The target was Transfer Agent from Hyphomicrobiales, with the sequence: MANKYRGEIDAKFDGRTYTLCLTLGALAELESAFEVDNLLDLTERFRQGSFRADDMIRILGAGLRGGGHCLSNDDVAEIRADGGITGIATCVSELLNATFASDEVIIPPQNAPESAPINQ

The starting nanobody had the sequence: EVQLVESGGGLVQAGGSLGLSCSASGLNFILSPMGWYRQAPGKQREFVARILSPSNIEYADTVKGRFTISRDNAKNTVYLQMNSLKPEDTAVYYCSSKFFLSAPYWGQGTLVTVSS

Predicted structure:
Amino acid sequence: MANKYRGEIDAKFDGRTYTLCLTLGALAELESAFEVDNLLDLTERFRQGSFRADDMIRILGAGLRGGGHCLSNDDVAEIRADGGITGIATCVSELLNATFASDEVIIPPQNAPESAPINQ
Amino acid sequence: EVQLVESGGGLVQAGGSLGLSCSASGLNFILSPMGWYRQAPGKQREFVARILSPSNIEYADTVKGRFTISRDNAKNTVYLQMNSLKPEDTAVYYCSSKFFLSAPYWGQGTLVTVSS
């Protein structure tokens, strides 16, 4: 079972449940594939862009391998998910959010004279 | 540039219903958690609801069972359906998104007033 606090998610592909995780090795793989030098640039790349199918394959593949599954990106390209392409995109979204999103935080009220919220 | 624009606020009687919407642009919407916060006069901004996907939704205890958050990824829009409204729900409601490692994005807010 996936542990959300470890950045894991469960996904169902071809009738089987897989645990996905973007480990440090998986993130290094993605930095190389997306030609960026660090995690901040990687997440900014995701903020601005629309994903092509190949981008989703790379993210899913890195997540599946980080979750301990021996699937190549060619194997991932053949995956069928419930909900089809929308299901795959949802899975990518959940994996990235489990990896990068922080829960959080008390935001100063609009009425407070404080500066902008602390960068996270 | 990220923009979040709320609409649907207004005056409603206690026990009534009101639907809010928030149109988003300038971000990768399907990857972005979308949420609602509210701020009553003289109080701190508080969490109301957040959605990433149909299976990843969270509500504040004070609204659970009465409010429903949803999103339409084709229209880049998030919704908040508010039922069984109470005077204590009176607040400015803000649309929000927290994209990964960045600071949260906020809309300008829409006022909801619930009269007795």

Nothing was measured experimentally; all structures and binding effects are computational predictions.

The F100→I design altered a CDR3 residue that lay against target T43, F46, L96, N97 and F100. Predicted engagement of the target waned sharply. The variant could not be placed reliably, so its contacts were unknown. Isoleucine, which branches close to the backbone, may have been the wrong shape for this largely hydrophobic patch.

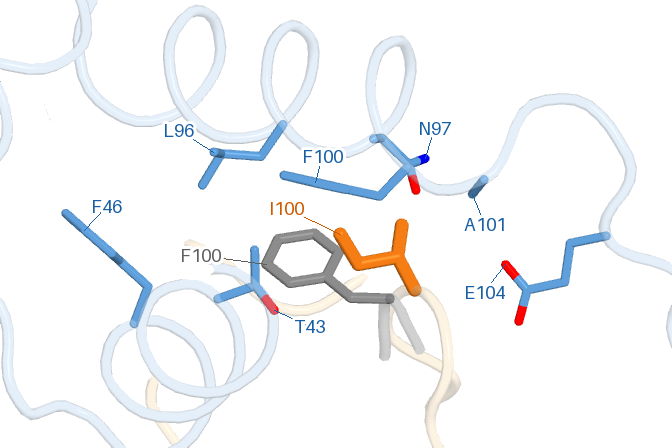
Binder F100→I near target T43, F46, L96, N97 and F100, with the old side chain gray, the new one orange and target residues blue. Only one of the repeated predictions is pictured each time, with dashes for its possible hydrogen bonds; only those that persist from model to model count as bonds in the text.

L101→S replaced the neighbouring CDR3 leucine, which touched target L40 and T43. The variant's affinity was estimated to be lower than that of the running best, still the starting design. No dependable complex emerged, but a small polar serine plausibly gave up nonpolar contact that mattered in this arrangement of the loop.

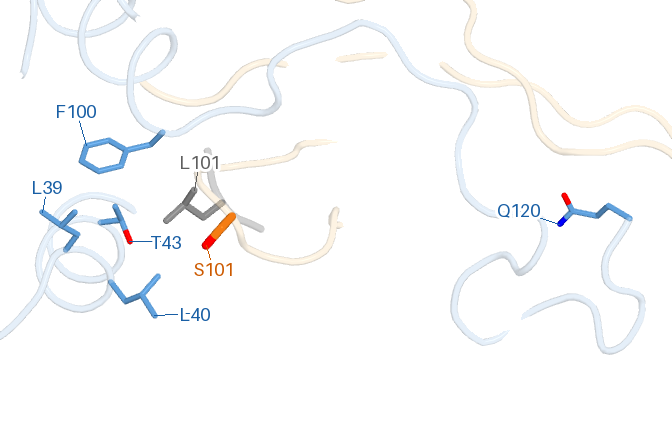
Binder L101→S near target L39, L40, T43 and F100.

E58→K reversed the charge of a CDR2 residue with no consistent target contact. In the predictions, the replacement seemed to hurt binding. The binder's position became uncertain, and the contacts did not explain the loss.

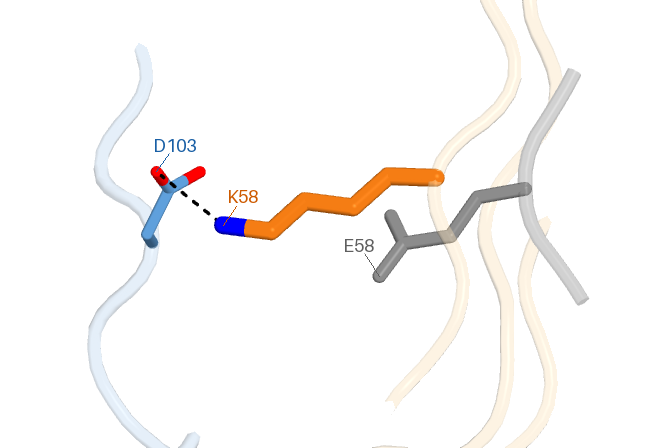
Binder E58→K near target D103.

S32→N/F100→L changed a CDR1 serine without lasting target contact and the CDR3 ring that rested on the patch around target F46 and L96. The pair was predicted to leave the binder less able to bind. With no reliable structure and neither replacement made alone in this background, the loss could not be assigned to either.

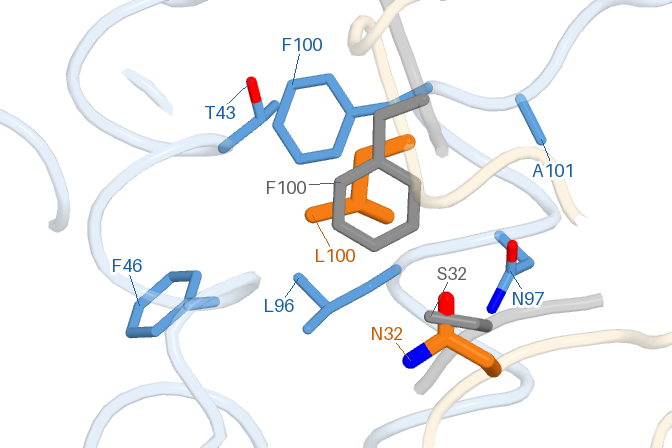
Binder S32→N/F100→L with target T43, F46, L96, N97 and F100.

L31→A/R50→H altered CDR1 and CDR2. Binder L31 sat against target F51, S93 and L96 and made a backbone hydrogen bond to N97, whereas binder R50 had no regular partner on the target. Swapped into the running best, the pair severely impaired modelled binding. No trustworthy placement was found. Alanine may have left the hydrophobic surface uncovered, although the histidine could also have contributed.

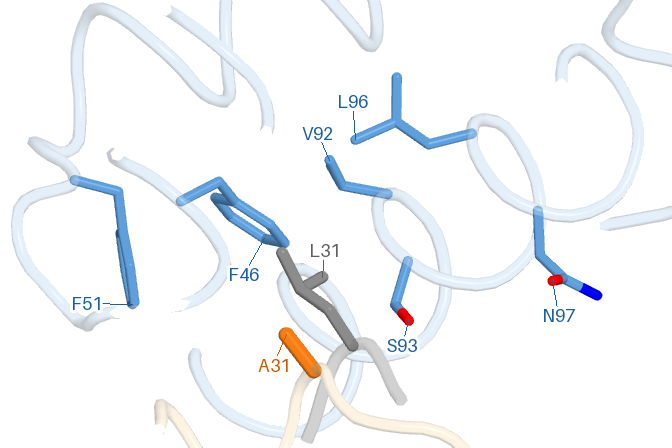
Binder L31→A near target F46, F51, S93, L96 and N97.

L52→Y enlarged a CDR2 residue that rested on target E94 and N97. Predicted engagement fell steeply, and the variant had no well-defined binding position. Leucine probably fitted against the nonpolar portions of these polar side chains, where a long, rigid tyrosine may have lacked room.

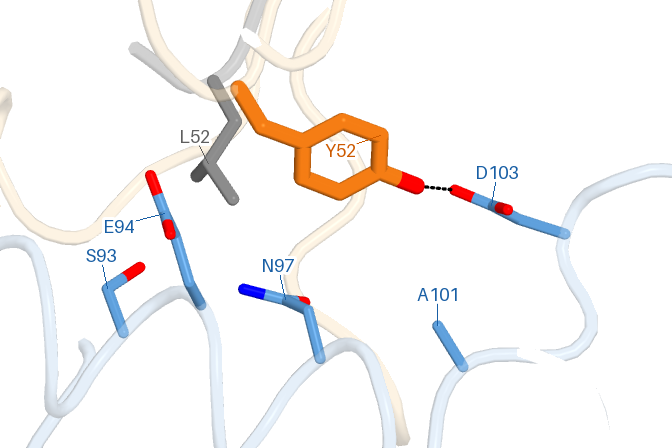
Binder L52→Y near target S93, E94, N97 and A101.

L31→T replaced only the CDR1 leucine that covered target F51, S93 and L96. This appeared to hurt computed binding. The new contacts could not be established, but the shorter, more polar threonine presumably reached less of the hydrophobic surface.

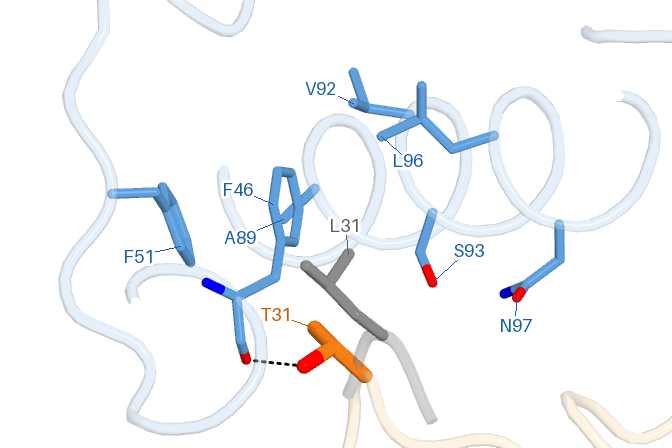
Binder L31→T near target F46, F51, S93, L96 and N97.

L31→Q/F100→Y changed the CDR1 and CDR3 residues that shared target L96 and N97. The variant was expected to be far less able to bind, and its placement was unresolved. Both replacements added polar groups, which are costly to bury without hydrogen-bond partners, so either could have been responsible.

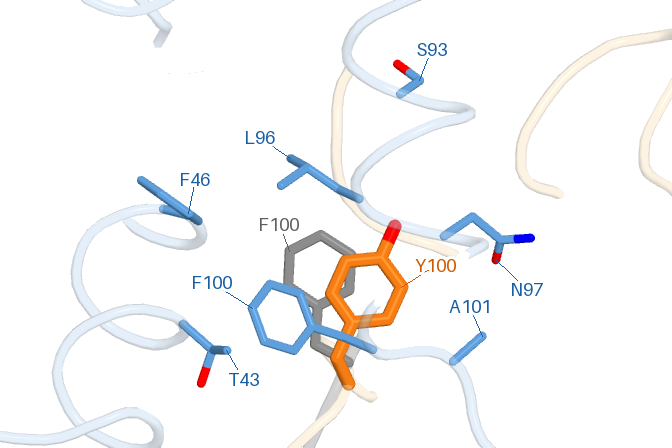
Binder F100→Y near target T43, F46, L96, N97 and F100.

P33→V/F100→L replaced a CDR1 proline touching target N97, together with the CDR3 phenylalanine on target T43, F46, L96, N97 and F100. Introduced into the starting design, the pair boosted predicted binding and became the running best. Binder V33 only grazed target N97, while binder L100 kept all the ring's partners except F46. The binder shifted, bringing its I30 against target A89, its F99 against target T43 and its L101 against target F100. Removing the proline may have let the loops settle around the smaller leucine, although neither replacement could be credited alone.

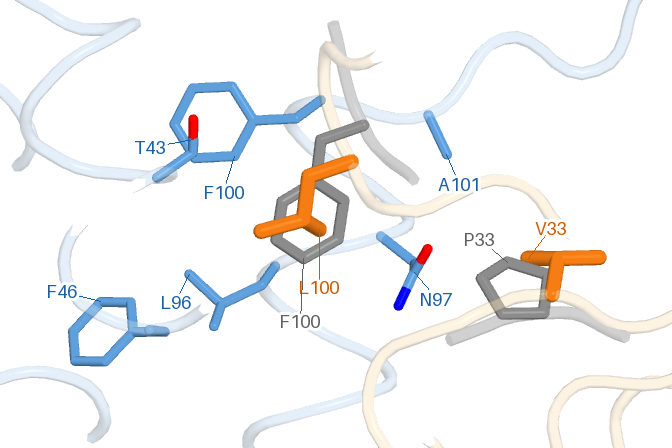
Binder P33→V/F100→L with target T43, F46, L96, N97 and F100.

S32→N was then made alone, at a CDR1 position still lacking stable target contact. Predicted engagement intensified, and the replacement was carried forward. The asparagine found no consistent partner on the target either, but the binder moved again. Its S53 came to rest on target E94, its L101 left target T43, and its P104 and W106 drew away from target I106. These contacts did not clearly explain the gain, which may have arisen through loop shape.

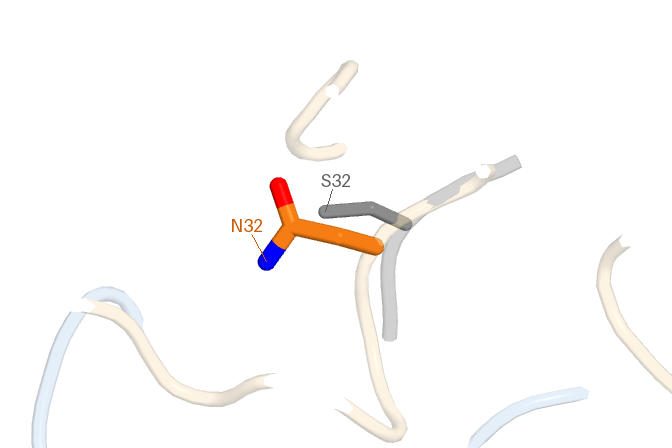
Binder S32→N, with no target residue near enough to be drawn.

R50→G/F99→R changed a CDR2 arginine that brushed target I106 and a CDR3 phenylalanine lying against target T43, F46 and R47. Affinity was estimated to be far lower than that of the running best, and no credible complex was obtained. The new arginine may have traded aromatic packing for repulsion from target R47, while glycine may have loosened the base of CDR2.

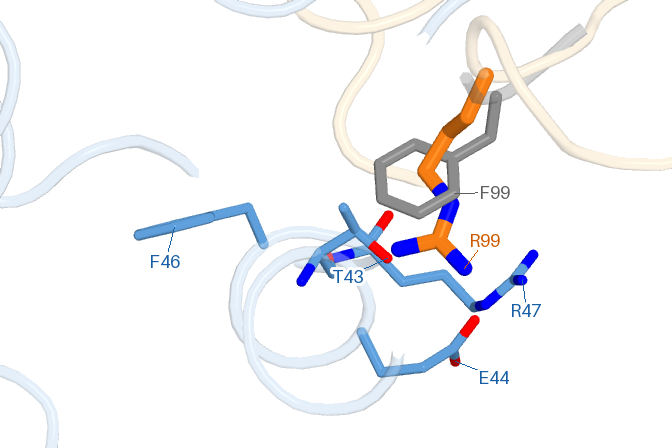
Binder F99→R, overlaid on the earlier design's pose, near target T43, E44, F46 and R47.

I30→L/L31→F altered adjacent CDR1 residues. Binder I30 touched target F51 and A89, and binder L31 touched target F46, F51, S93 and L96; their backbones bonded to target S93 and N97, respectively. The pair seemed to hurt predicted binding badly. In the shifted complex, binder L30 kept target A89 and S93 but lost F51, and binder F31 met target F51, A89, V92 and S93 but lost F46, L96 and N97. Binder N28 exchanged its hydrogen bonds to target F46 and R47 for one to G49. Binder L101 reached target L40, while binder E58 approached the like-charged target D103. The bulkier ring may have displaced CDR1, though its effect was not isolated.

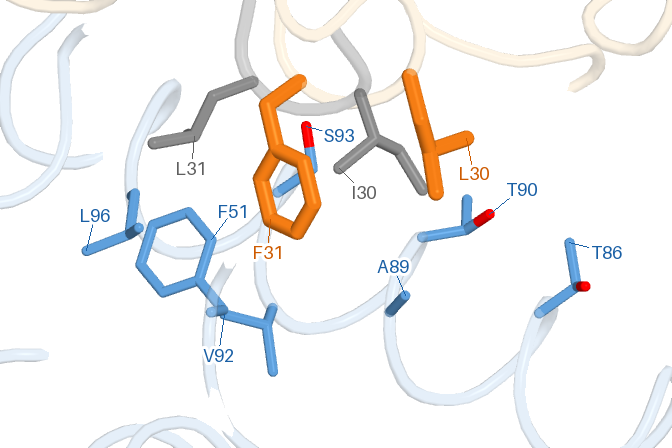
Binder I30→L/L31→F near target F51, A89, V92, S93 and L96.

R50→Y/L100→F replaced the CDR2 arginine at the edge of target I106 and the CDR3 leucine on target T43, L96, N97 and F100. The variant was predicted to be much less able to bind. It could not be positioned with confidence. The rearranged interface may no longer have suited a ring at binder position 100, but the tyrosine could have shared the blame.

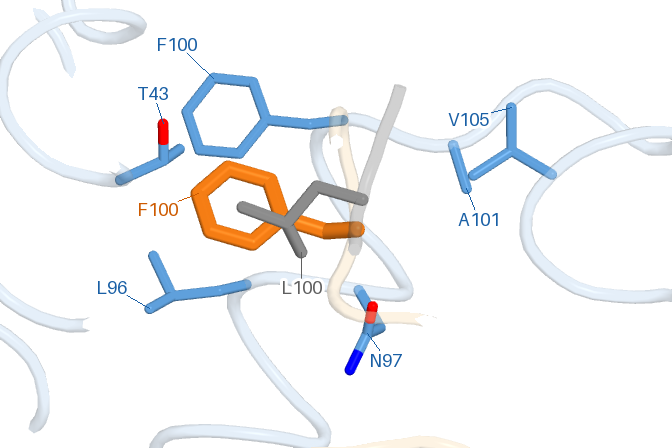
Binder L100→F near target T43, L96, N97, F100 and V105.

L27→I/P104→L changed a CDR1 leucine that skimmed target R47, Q48 and G49 and a CDR3 proline then without persistent target contact. Swapped into the running best, the pair did not appreciably alter modelled binding and was not kept. Binder I27 made the same light contacts, binder L104 grazed target I106, and a shift cost binder S102 its hydrogen bond to target R47. Both replaced positions were probably peripheral enough to tolerate these side chains.

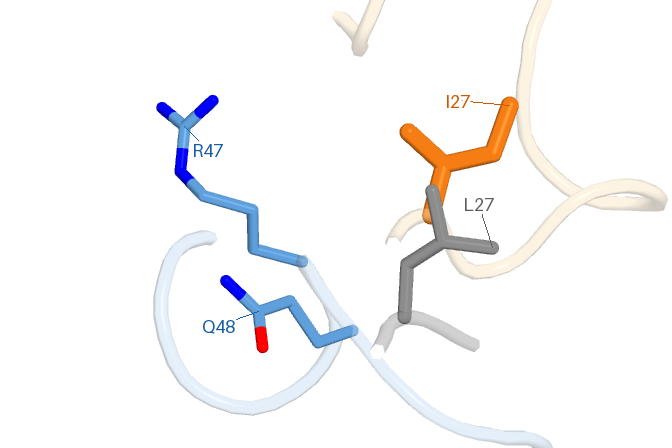
Binder L27→I near target R47 and Q48.

L101→S was revisited, with this CDR3 leucine now resting on target F100 instead of L40 and T43. Affinity was estimated to be higher than that of the running best, and the replacement was retained. The serine made only glancing contact with target F100, A101 and S102, so added packing did not explain the gain. Having left its original partners, the leucine may have become dispensable, which would account for the opposite result in the starting design.

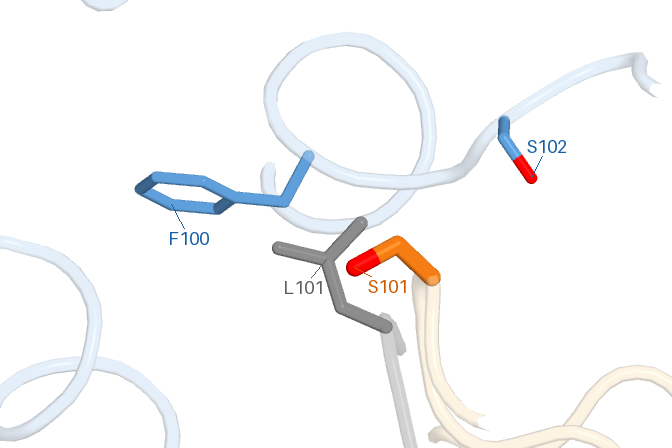
Binder L101→S near target F100 and S102.

L100→F alone restored the original CDR3 ring where leucine touched target T43, L96, N97 and F100. Predicted engagement waned greatly. The phenylalanine reached the same residues, and binder I30 lost contact with target T90, a small change for so large a decline. Leucine apparently fitted better once the surrounding loops had changed.

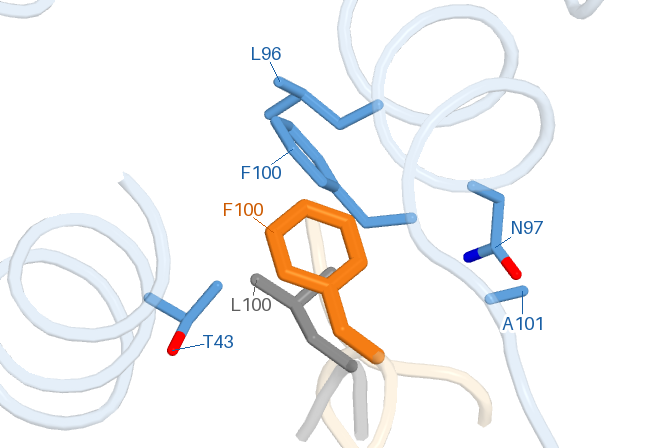
Binder L100→F near target T43, L96, N97, F100 and A101.

The best design overall carried S32→N/P33→V/F100→L/L101→S. Its interface was modelled with confidence, and it was predicted to bind far better than the starting nanobody. Its sequence was: EVQLVESGGGLVQAGGSLGLSCSASGLNFILNVMGWYRQAPGKQREFVARILSPSNIEYADTVKGRFTISRDNAKNTVYLQMNSLKPEDTAVYYCSSKFLSSAPYWGQGTLVTVSS

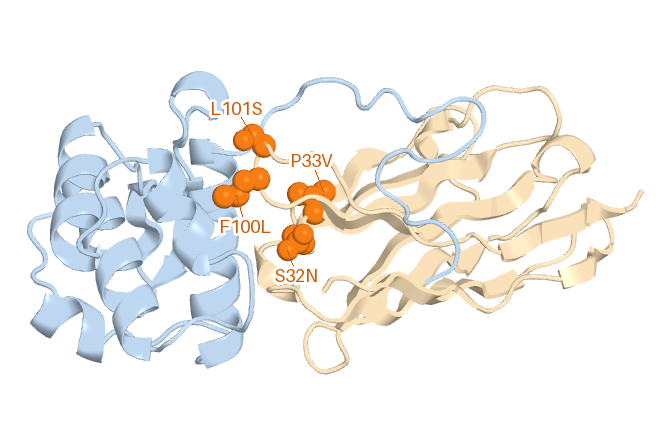
The final complex, with the target pale blue, the binder pale orange and side chains differing from the start shown as orange spheres.

The predictions favored a binder that covered the target's hydrophobic surface at F46, F51, L96 and F100 with well-fitted nonpolar side chains: isoleucine at binder position 30, leucines at 31 and 100, and phenylalanine at 99. Hydrogen bonds bordered this core, from binder N28 to the backbone of target F46 and R47, from the CDR1 backbone to target S93 and N97, and from binder S102 to target R47. Binder S53 and S55 bonded to target E94, beside the packing of binder L52. Farther out, binder K98 and P104 met target I106, and framework residues Q39, Q44, R45 and W106 held target P108 and Q110.

The preferred side chains depended on their neighbours. Binder L100 was favored together with V33, N32 helped in that setting, and a small polar S101 helped only after the interface had shifted. The predictions disfavored threonine at binder position 31, tyrosine at 52, lysine at 58, isoleucine at 100, and a return to phenylalanine at 100 in the remodelled loops. Every design that replaced binder L31, R50 or F99 was predicted to bind less well, although R50 and F99 were changed only in pairs of replacements.